The binder covers a patch of dihydroneopterin aldolase, from Sphingomonadales, formed by a short helix, nearby loops and the edge of a strand. The patch mixes aromatic and acidic side chains.

Target: MVPDRLKVRQSRILLDSLDVMTDIGFHEFEVGNPQRLLVTVEIWLEDVAPPADDDHGSAWNYDFLRSEVVRIAQERRYNLQETLVHAIFDRVAASRGVKALRVRSVKPDIYPDAAGVGVEIASYSGRSPE

Starting binder: GKSLKISSKELMKMLVEIAKKIDSKNAPKIAAAMLKNPFVRNIAAFILKAKKSGDSSGSSESSEELEEALKRLLLWANYWARKLQ

The predicted pose of the binder on its target:
């Protein structure tokens, strides 16, 4: 028996820094010139138990996640990272089995002395969901 | 019609001239490092397209964007000048 202090209390799907070419930004030198955007999505699952019998059909579909992020990022141009991040958030929040959600977008190429500049939103307060 | 394309050679030449203002000895190395960044390439292309158009009828907003674009390139050039020392 696993002692209570070591019981799994959270399970999440992580799409980590997906590289997507996106027409984003309000500067004239950005409009019509797609740039690299690094998108991270973290989904905390309502069900913390592993899928039964190693069955892929019961697993949360991260292929769907990746496809939807790419579609949203590339279906139109955006002025603000905030708008894109909220659009991704809303799409993923409509999925079943989502307890909590965090979405981040980073422009990695616009400053030489920073790893990137971005926007992050979450459905929870503090360092992690409850 | 044909769109105006900017070659890698044109971008490199412009970046070398910018880098020479900061560190003439290392200017080719600075420009080469800058050219690896696609955002830098887009900014440099934006400036070159504006120069080739020769259109001075642009709005004050276009002039401000050209100034911002140049400031961005100088930021990158200064960064690499420090890194290569």
């Amino acid at each position: 028996m696993v002692p209570d202090r070591l019981k799994v209390r959270q399970s999440r799907i992580l799409l980590d820094s997906l590289d997507v070419m996106t027409d984003i930004g309000f500067h004239e030198f950005e409009v019509g010139n797609p740039q690299r955007l690094l998108v991270t999505v973290e989904i905390w699952l309502e069900d913390v138990a592993p899928p039964a019998d190693d069955d892929h059909g019961s697993a949360w579909n991260y292929d769907f996640l990746r496809s939807e992020v790419v579609r949203i990022a590339q279906e139109r141009r955006y002025n603000l990272q905030e708008t894109l991040v909220h659009a991704i958030f809303d799409r993923v929040a409509a999925s079943r089995g989502v307890k909590a959600l965090r979405v981040r977008s980073v422009k990695p190429d616009i400053y030489p002395d920073a790893a990137g500049v971005g926007v992050e939103i979450a459905s929870y307060s503090g360092r992690s969901p409850e | 019609g044909k769109s105006l394309k900017i070659s890698s050679k044109e971008l490199m030449k412009m970046l070398v001239e910018i880098a020479k203002k900061i560190d003439s000895k290392n200017a080719p190395k600075i420009a080469a490092a800058m050219l690896k960044n696609p955002f830098v390439r887009n900014i440099a292309a934006f400036i070159l397209k504006a120069k080739k158009s020769g259109d001075s009828s642009g709005s004050s907003e276009s002039s401000e964007e050209l100034e911002e674009a140049l400031k961005r390139l100088l930021l990158w050039a200064n960064y690499w000048a420090r890194k290569l020392q």

One side of the patch runs from F26 to Q35 of the target, the other from D109 to D113. The binder meets them mainly with its third and fourth helices. Each candidate makes substitutions in the baseline, the best binder so far. All structures and binding changes here come from computer prediction, not from experiment.

## Candidate 1

What happens with P to D at position 38, F to P at 46, S to N at 62 and E to A at 65? Binder F46 rests against target E28 and F29, E65 hydrogen-bonds to H27 and the E28 backbone, and P38 and S62 only graze the target.

Result: Predicted affinity decreases. A65 cannot make those side-chain hydrogen bonds, and P46 scarcely reaches target F29. Proline may also distort the third helix.

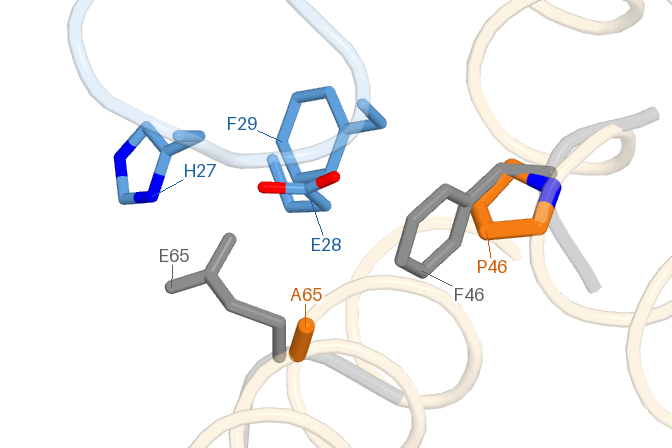
E to A at 65 and F to P at 46 near target H27, E28 and F29, with old side chains gray, new ones orange and target residues blue. In every panel, a dashed line is a polar contact in that particular model; the text goes by what most predictions agree on, which may be fewer bonds.

## Candidate 2

How does the binder fare with F to T at position 39, I to M at 43 and Y to F at 79? F39 spans target F29, E30, Q35, D109 and I110, while I43 touches F29 and Y79 touches P112 and D113.

Result: The predicted effect is negative. M43 keeps target F29 and F79 keeps P112, but T39 only brushes the surface. Threonine is probably too small to bridge the patch.

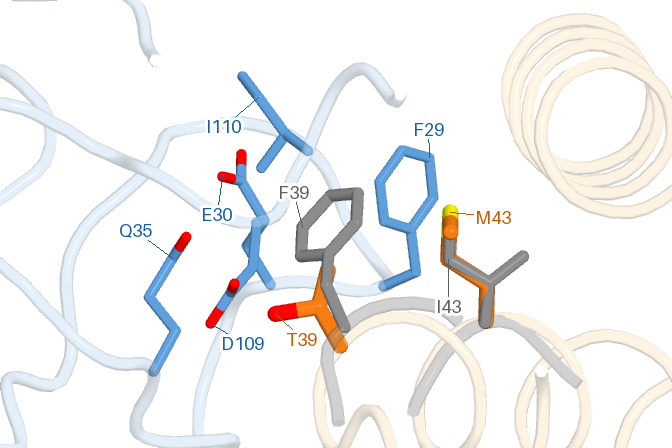
F to T at 39 and I to M at 43 near target F29, Q35, D109 and I110.

## Candidate 3

What follows from I to M at position 43, S to Y at 62 and W to I at 76? Binder I43 meets target F29, S62 grazes E28, and W76 lies against Y111 and P112.

Result: Predicted affinity decreases sharply. M43 keeps its contact, and Y62 finds no lasting partner. I76 loses target Y111, and neighboring binder L75 loses both Y111 and P112, suggesting that the large indole supports this side of the interface.

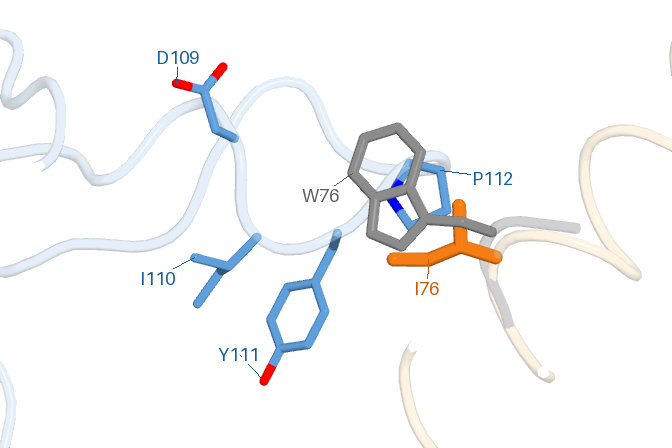
W to I at 76 near target Y111 and P112.

## Candidate 4

What about F to V at position 39, F to L at 46 and Y to K at 79? These binder rings cover, respectively, the middle of the target patch, E28 and F29, and P112 and D113.

Result: The predicted effect is strongly negative, and the binder cannot be placed reliably. Losing three aromatic rings at once plausibly removes too much packing surface.

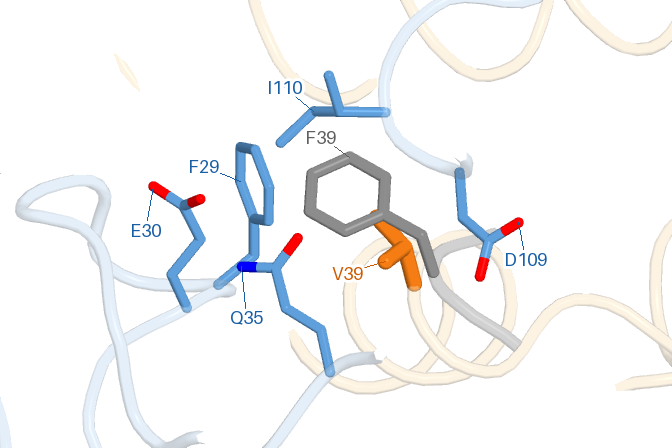
F to V at 39 near target F29, Q35, D109 and I110.

## Candidate 5

What comes of I to L at position 43, F to Y at 46 and E to D at 65? Binder I43 and F46 both touch target F29, F46 also touches E28, and E65 hydrogen-bonds to H27 and the E28 backbone.

Result: Predicted affinity increases, and this becomes the baseline. L43 still meets target F29, and Y46 adds a hydrogen bond to E28. D65 keeps the hydrogen bonds and now touches F29, despite sitting near the like charge of E28. A closer fit may explain the gain, though no substitution can be credited alone.

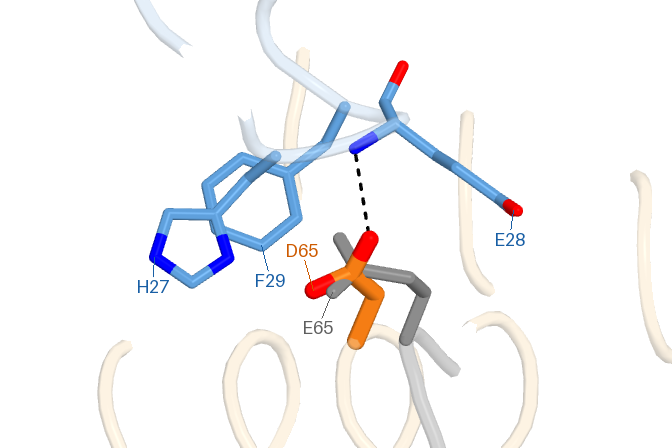
E to D at 65 near target H27, E28 and F29.

## Candidate 6

What happens with S to K at position 3, E to I at 68 and R to I at 72? Binder S3 has no lasting target contact, E68 touches target F29, and R72 now touches Y111.

Result: Predicted affinity is essentially unchanged, so the baseline stands. I68 keeps the contact, I72 only skims the target, and binder W76 gains a hydrogen bond to the target's I110 backbone. Neither original charge appears essential.

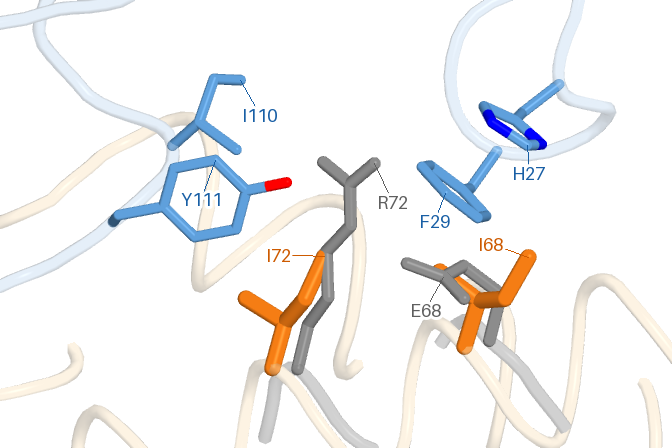
R to I at 72 and E to I at 68 near target F29 and Y111.

## Candidate 7

What is the effect of L to D at position 43, D to L at 65 and R to K at 72? Binder L43 sits against target F29, D65 hydrogen-bonds to H27 and the E28 backbone, and R72 meets Y111.

Result: A large decrease in affinity is predicted. The binder shifts, D43 and L65 lose steady contact, and K72 only grazes target P112. Placing a charge by the F29 ring and removing hydrogen bonds probably both hurt.

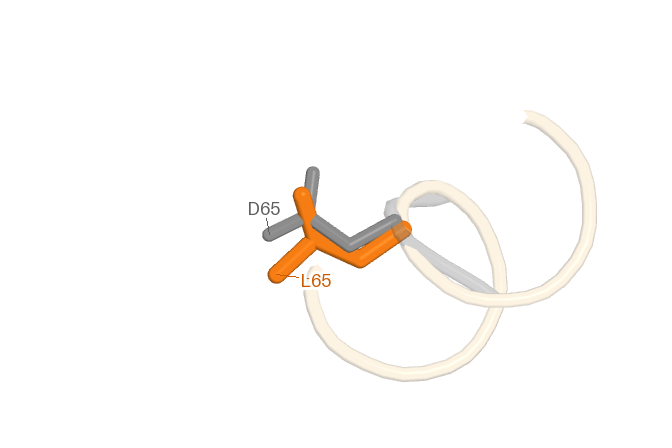
D to L at 65, with the old binder laid onto the new pose and no target residue close enough to draw.

## Candidate 8

What follows from G to T at position 1 and Y to F at both 46 and 79? Binder G1 makes no lasting contact, Y46 hydrogen-bonds to target E28, and Y79 touches P112 and D113.

Result: The predicted effect is neutral, and the baseline stays. F46 loses the hydrogen bond but still lies against target E28 and F29, while F79 keeps only P112. The rings seem to matter more than their hydroxyls.

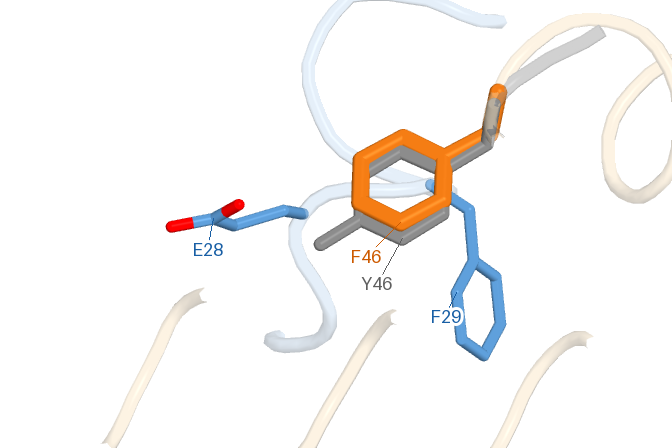
Y to F at 46 near target E28 and F29.

## Candidate 9

How about F to L at position 39, L to F at 43 and Y to R at 46? All three binder residues touch target F29, with Y46 also bonded to E28.

Result: Predicted affinity decreases steeply. R46 forms a salt bridge with target E28 and F43 still meets F29, but L39 no longer reaches that ring. The new charge pair apparently cannot offset the altered packing.

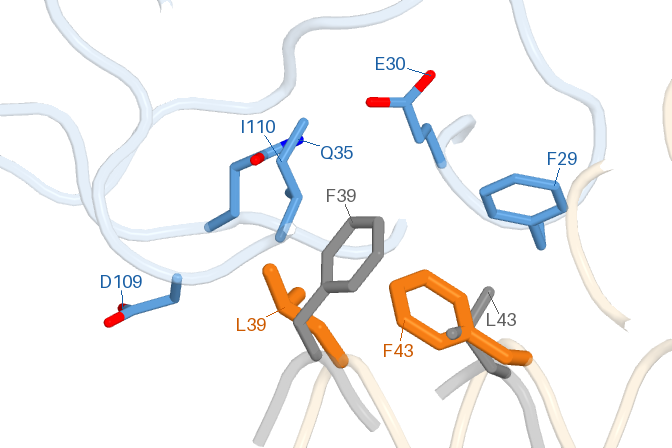
F to L at 39 and L to F at 43 near target F29, Q35, D109 and I110.

## Candidate 10

What happens with Y to F at positions 46 and 79, R to A at 72 and L to M at 75? Binder Y46 bonds to target E28, R72 touches Y111, L75 touches Y111 and P112, and Y79 touches P112 and D113.

Result: The predicted effect is negative. A72 loses contact, while M75 and both phenylalanines keep their packing partners. Since candidate 8 tolerates those phenylalanines, A72 or M75 is the likelier cause.

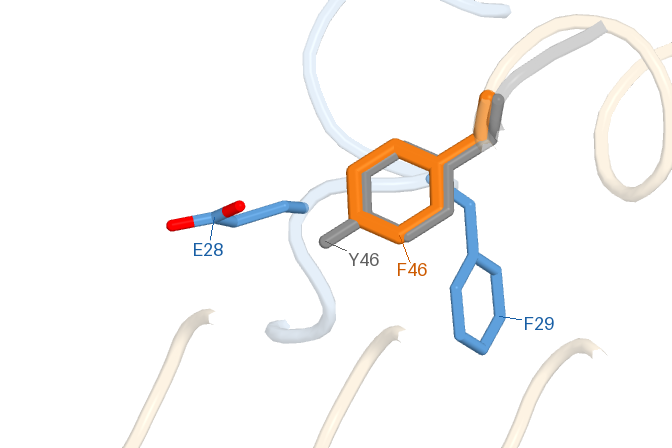
Y to F at 46 near target E28 and F29.

## Candidate 11

What comes of F to W at position 39, L to Y at 43, Y to W at 46 and S to R at 62? The first three binder residues surround target F29, and S62 now hydrogen-bonds to E28.

Result: Predicted affinity decreases greatly. Y43 and W46 keep target F29 and R62 forms a salt bridge with E28, but W39 trades D109 and I110 for E30 and N33. The larger rings may crowd this spot.

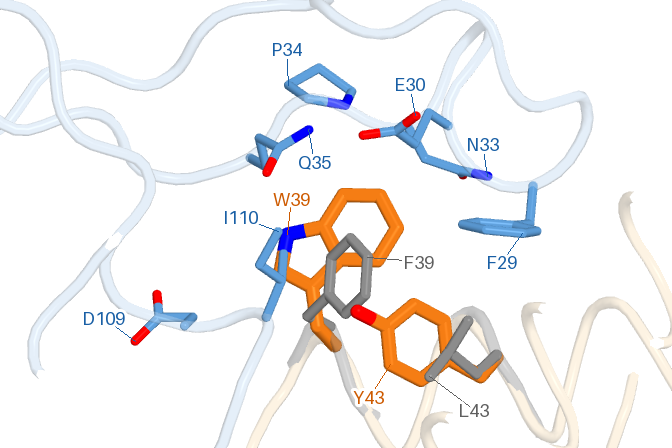
F to W at 39 and L to Y at 43 near target F29, N33, Q35 and D109.

## Candidate 12

What about S to K at position 3, L to I at 4, E to K at 61 and Y to W at 79? Of these binder residues, only Y79 has steady contacts, with target P112 and D113.

Result: The predicted effect is positive, making this the baseline. K61 hydrogen-bonds to the target's F26 backbone, W79 keeps P112 and D113, and K3 and I4 make no lasting contact. A positive charge near an acidic surface and a broader ring against proline could each help.

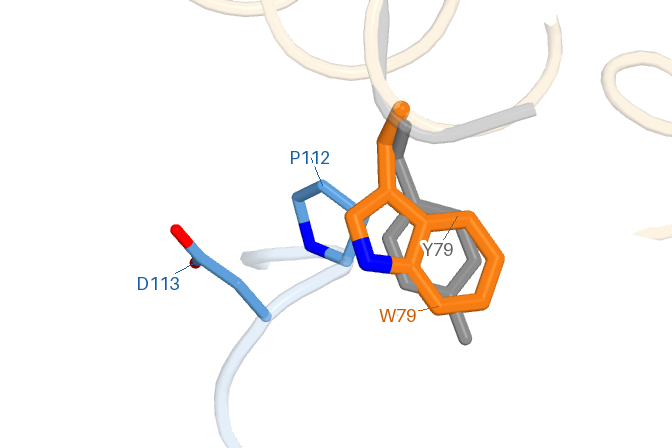
Y to W at 79 near target P112 and D113.

## Candidate 13

How does the binder fare with F to R at position 39, N to R at 42, L to E at 43 and W to L at 76? F39 and L43 contact target F29, N42 meets N33, and W76 covers I110 through P112.

Result: Predicted affinity decreases drastically, and no dependable binding pose emerges. Charges replace nonpolar packing on one side while a large ring disappears from the other, probably undermining both.

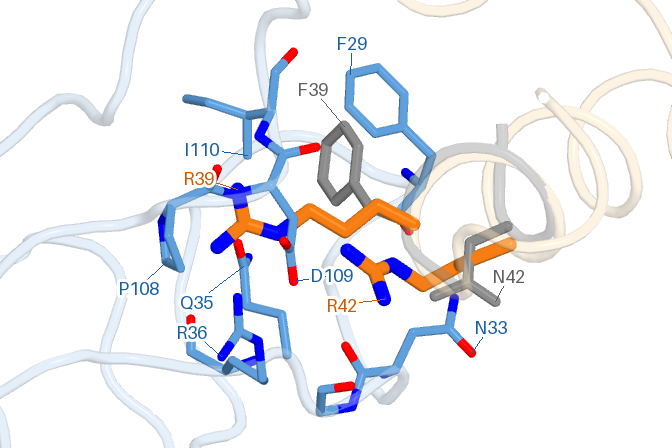
F to R at 39 and N to R at 42, laid onto the baseline's pose near target F29, N33, Q35 and D109.

## Candidate 14

What follows from K to E at position 29, A to K at 33 and N to I at 42? Binder K29 and A33, in the second helix, have no lasting target contact, while binder N42 touches target N33.

Result: Predicted affinity holds about level, and the baseline is kept. I42 touches target F29 as well as N33, and the other two still make no steady contact. Position 42 seems tolerant of a nonpolar side chain.

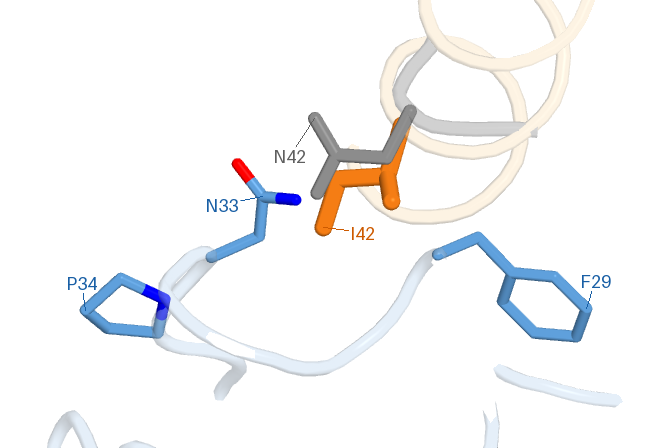
N to I at 42 near target F29 and N33.

## Candidate 15

What is the effect of L to E at position 43, Y to D at 46, E to L at 68 and A to V at 69? All four binder residues border target F29, and Y46 also bonds to E28.

Result: The predicted effect is severely negative, with the binder's placement left uncertain. The new acids likely suit neither the target's F29 ring nor its negative E28.

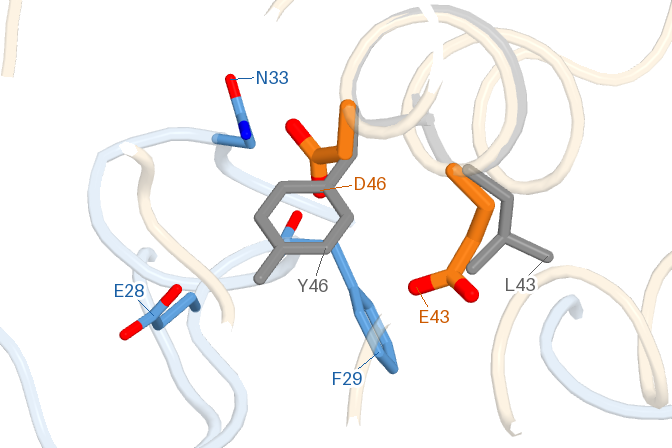
Y to D at 46 and L to E at 43, laid onto the baseline's pose near target E28 and F29.

## Candidate 16

What happens with L to Q at position 43, D to L at 65, A to S at 69 and L to D at 75? Binder L43 and A69 touch target F29, D65 bonds to H27 and the E28 backbone, and L75 meets Y111 and P112.

Result: Predicted affinity decreases markedly. Q43 still touches target F29, but S69 hardly does, and D75 loses Y111. L65 makes no hydrogen bonds, and those from binder K61 and S62 vanish too. Polar and nonpolar groups seem mismatched with their surroundings.

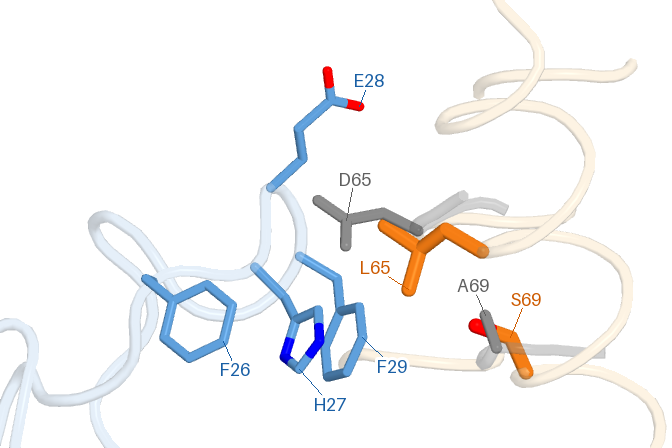
D to L at 65 and A to S at 69 near target H27, E28 and F29.

## What the target wants

The best design overall is candidate 12, which also carries the substitutions of candidate 5. Its interface is modelled with confidence, and it is predicted to bind better than the starting binder.

Final binder: GKKIKISSKELMKMLVEIAKKIDSKNAPKIAAAMLKNPFVRNLAAYILKAKKSGDSSGSSKSSEDLEEALKRLLLWANWWARKLQ

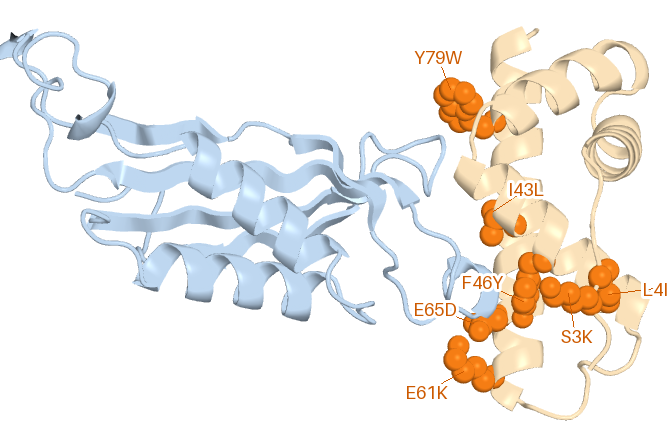
The whole final complex, with the target pale blue, the binder pale orange and side chains that differ from the start as orange spheres.

Substitutions always come in groups, so preferences at single positions are inferences. Around target F29, the predictions favor a fitted nonpolar surface: phenylalanine at binder position 39, reaching across to D109 and I110, leucine at 43, tyrosine or phenylalanine at 46, and alanine at 69. Along target F26 to E28, they favor hydrogen-bonding side chains, namely binder K61, S62 and D65. Over target Y111 to D113, they favor binder L75, W76 and W79. Binder positions 42 and 68 accept isoleucine, as does 72.

The predictions disfavor replacing binder F39, shrinking W76, putting acids at 43, 46 or 75, and removing the hydrogen-bonding group at 65. Salt bridges to target E28 do not rescue candidates that also change the packing around F29.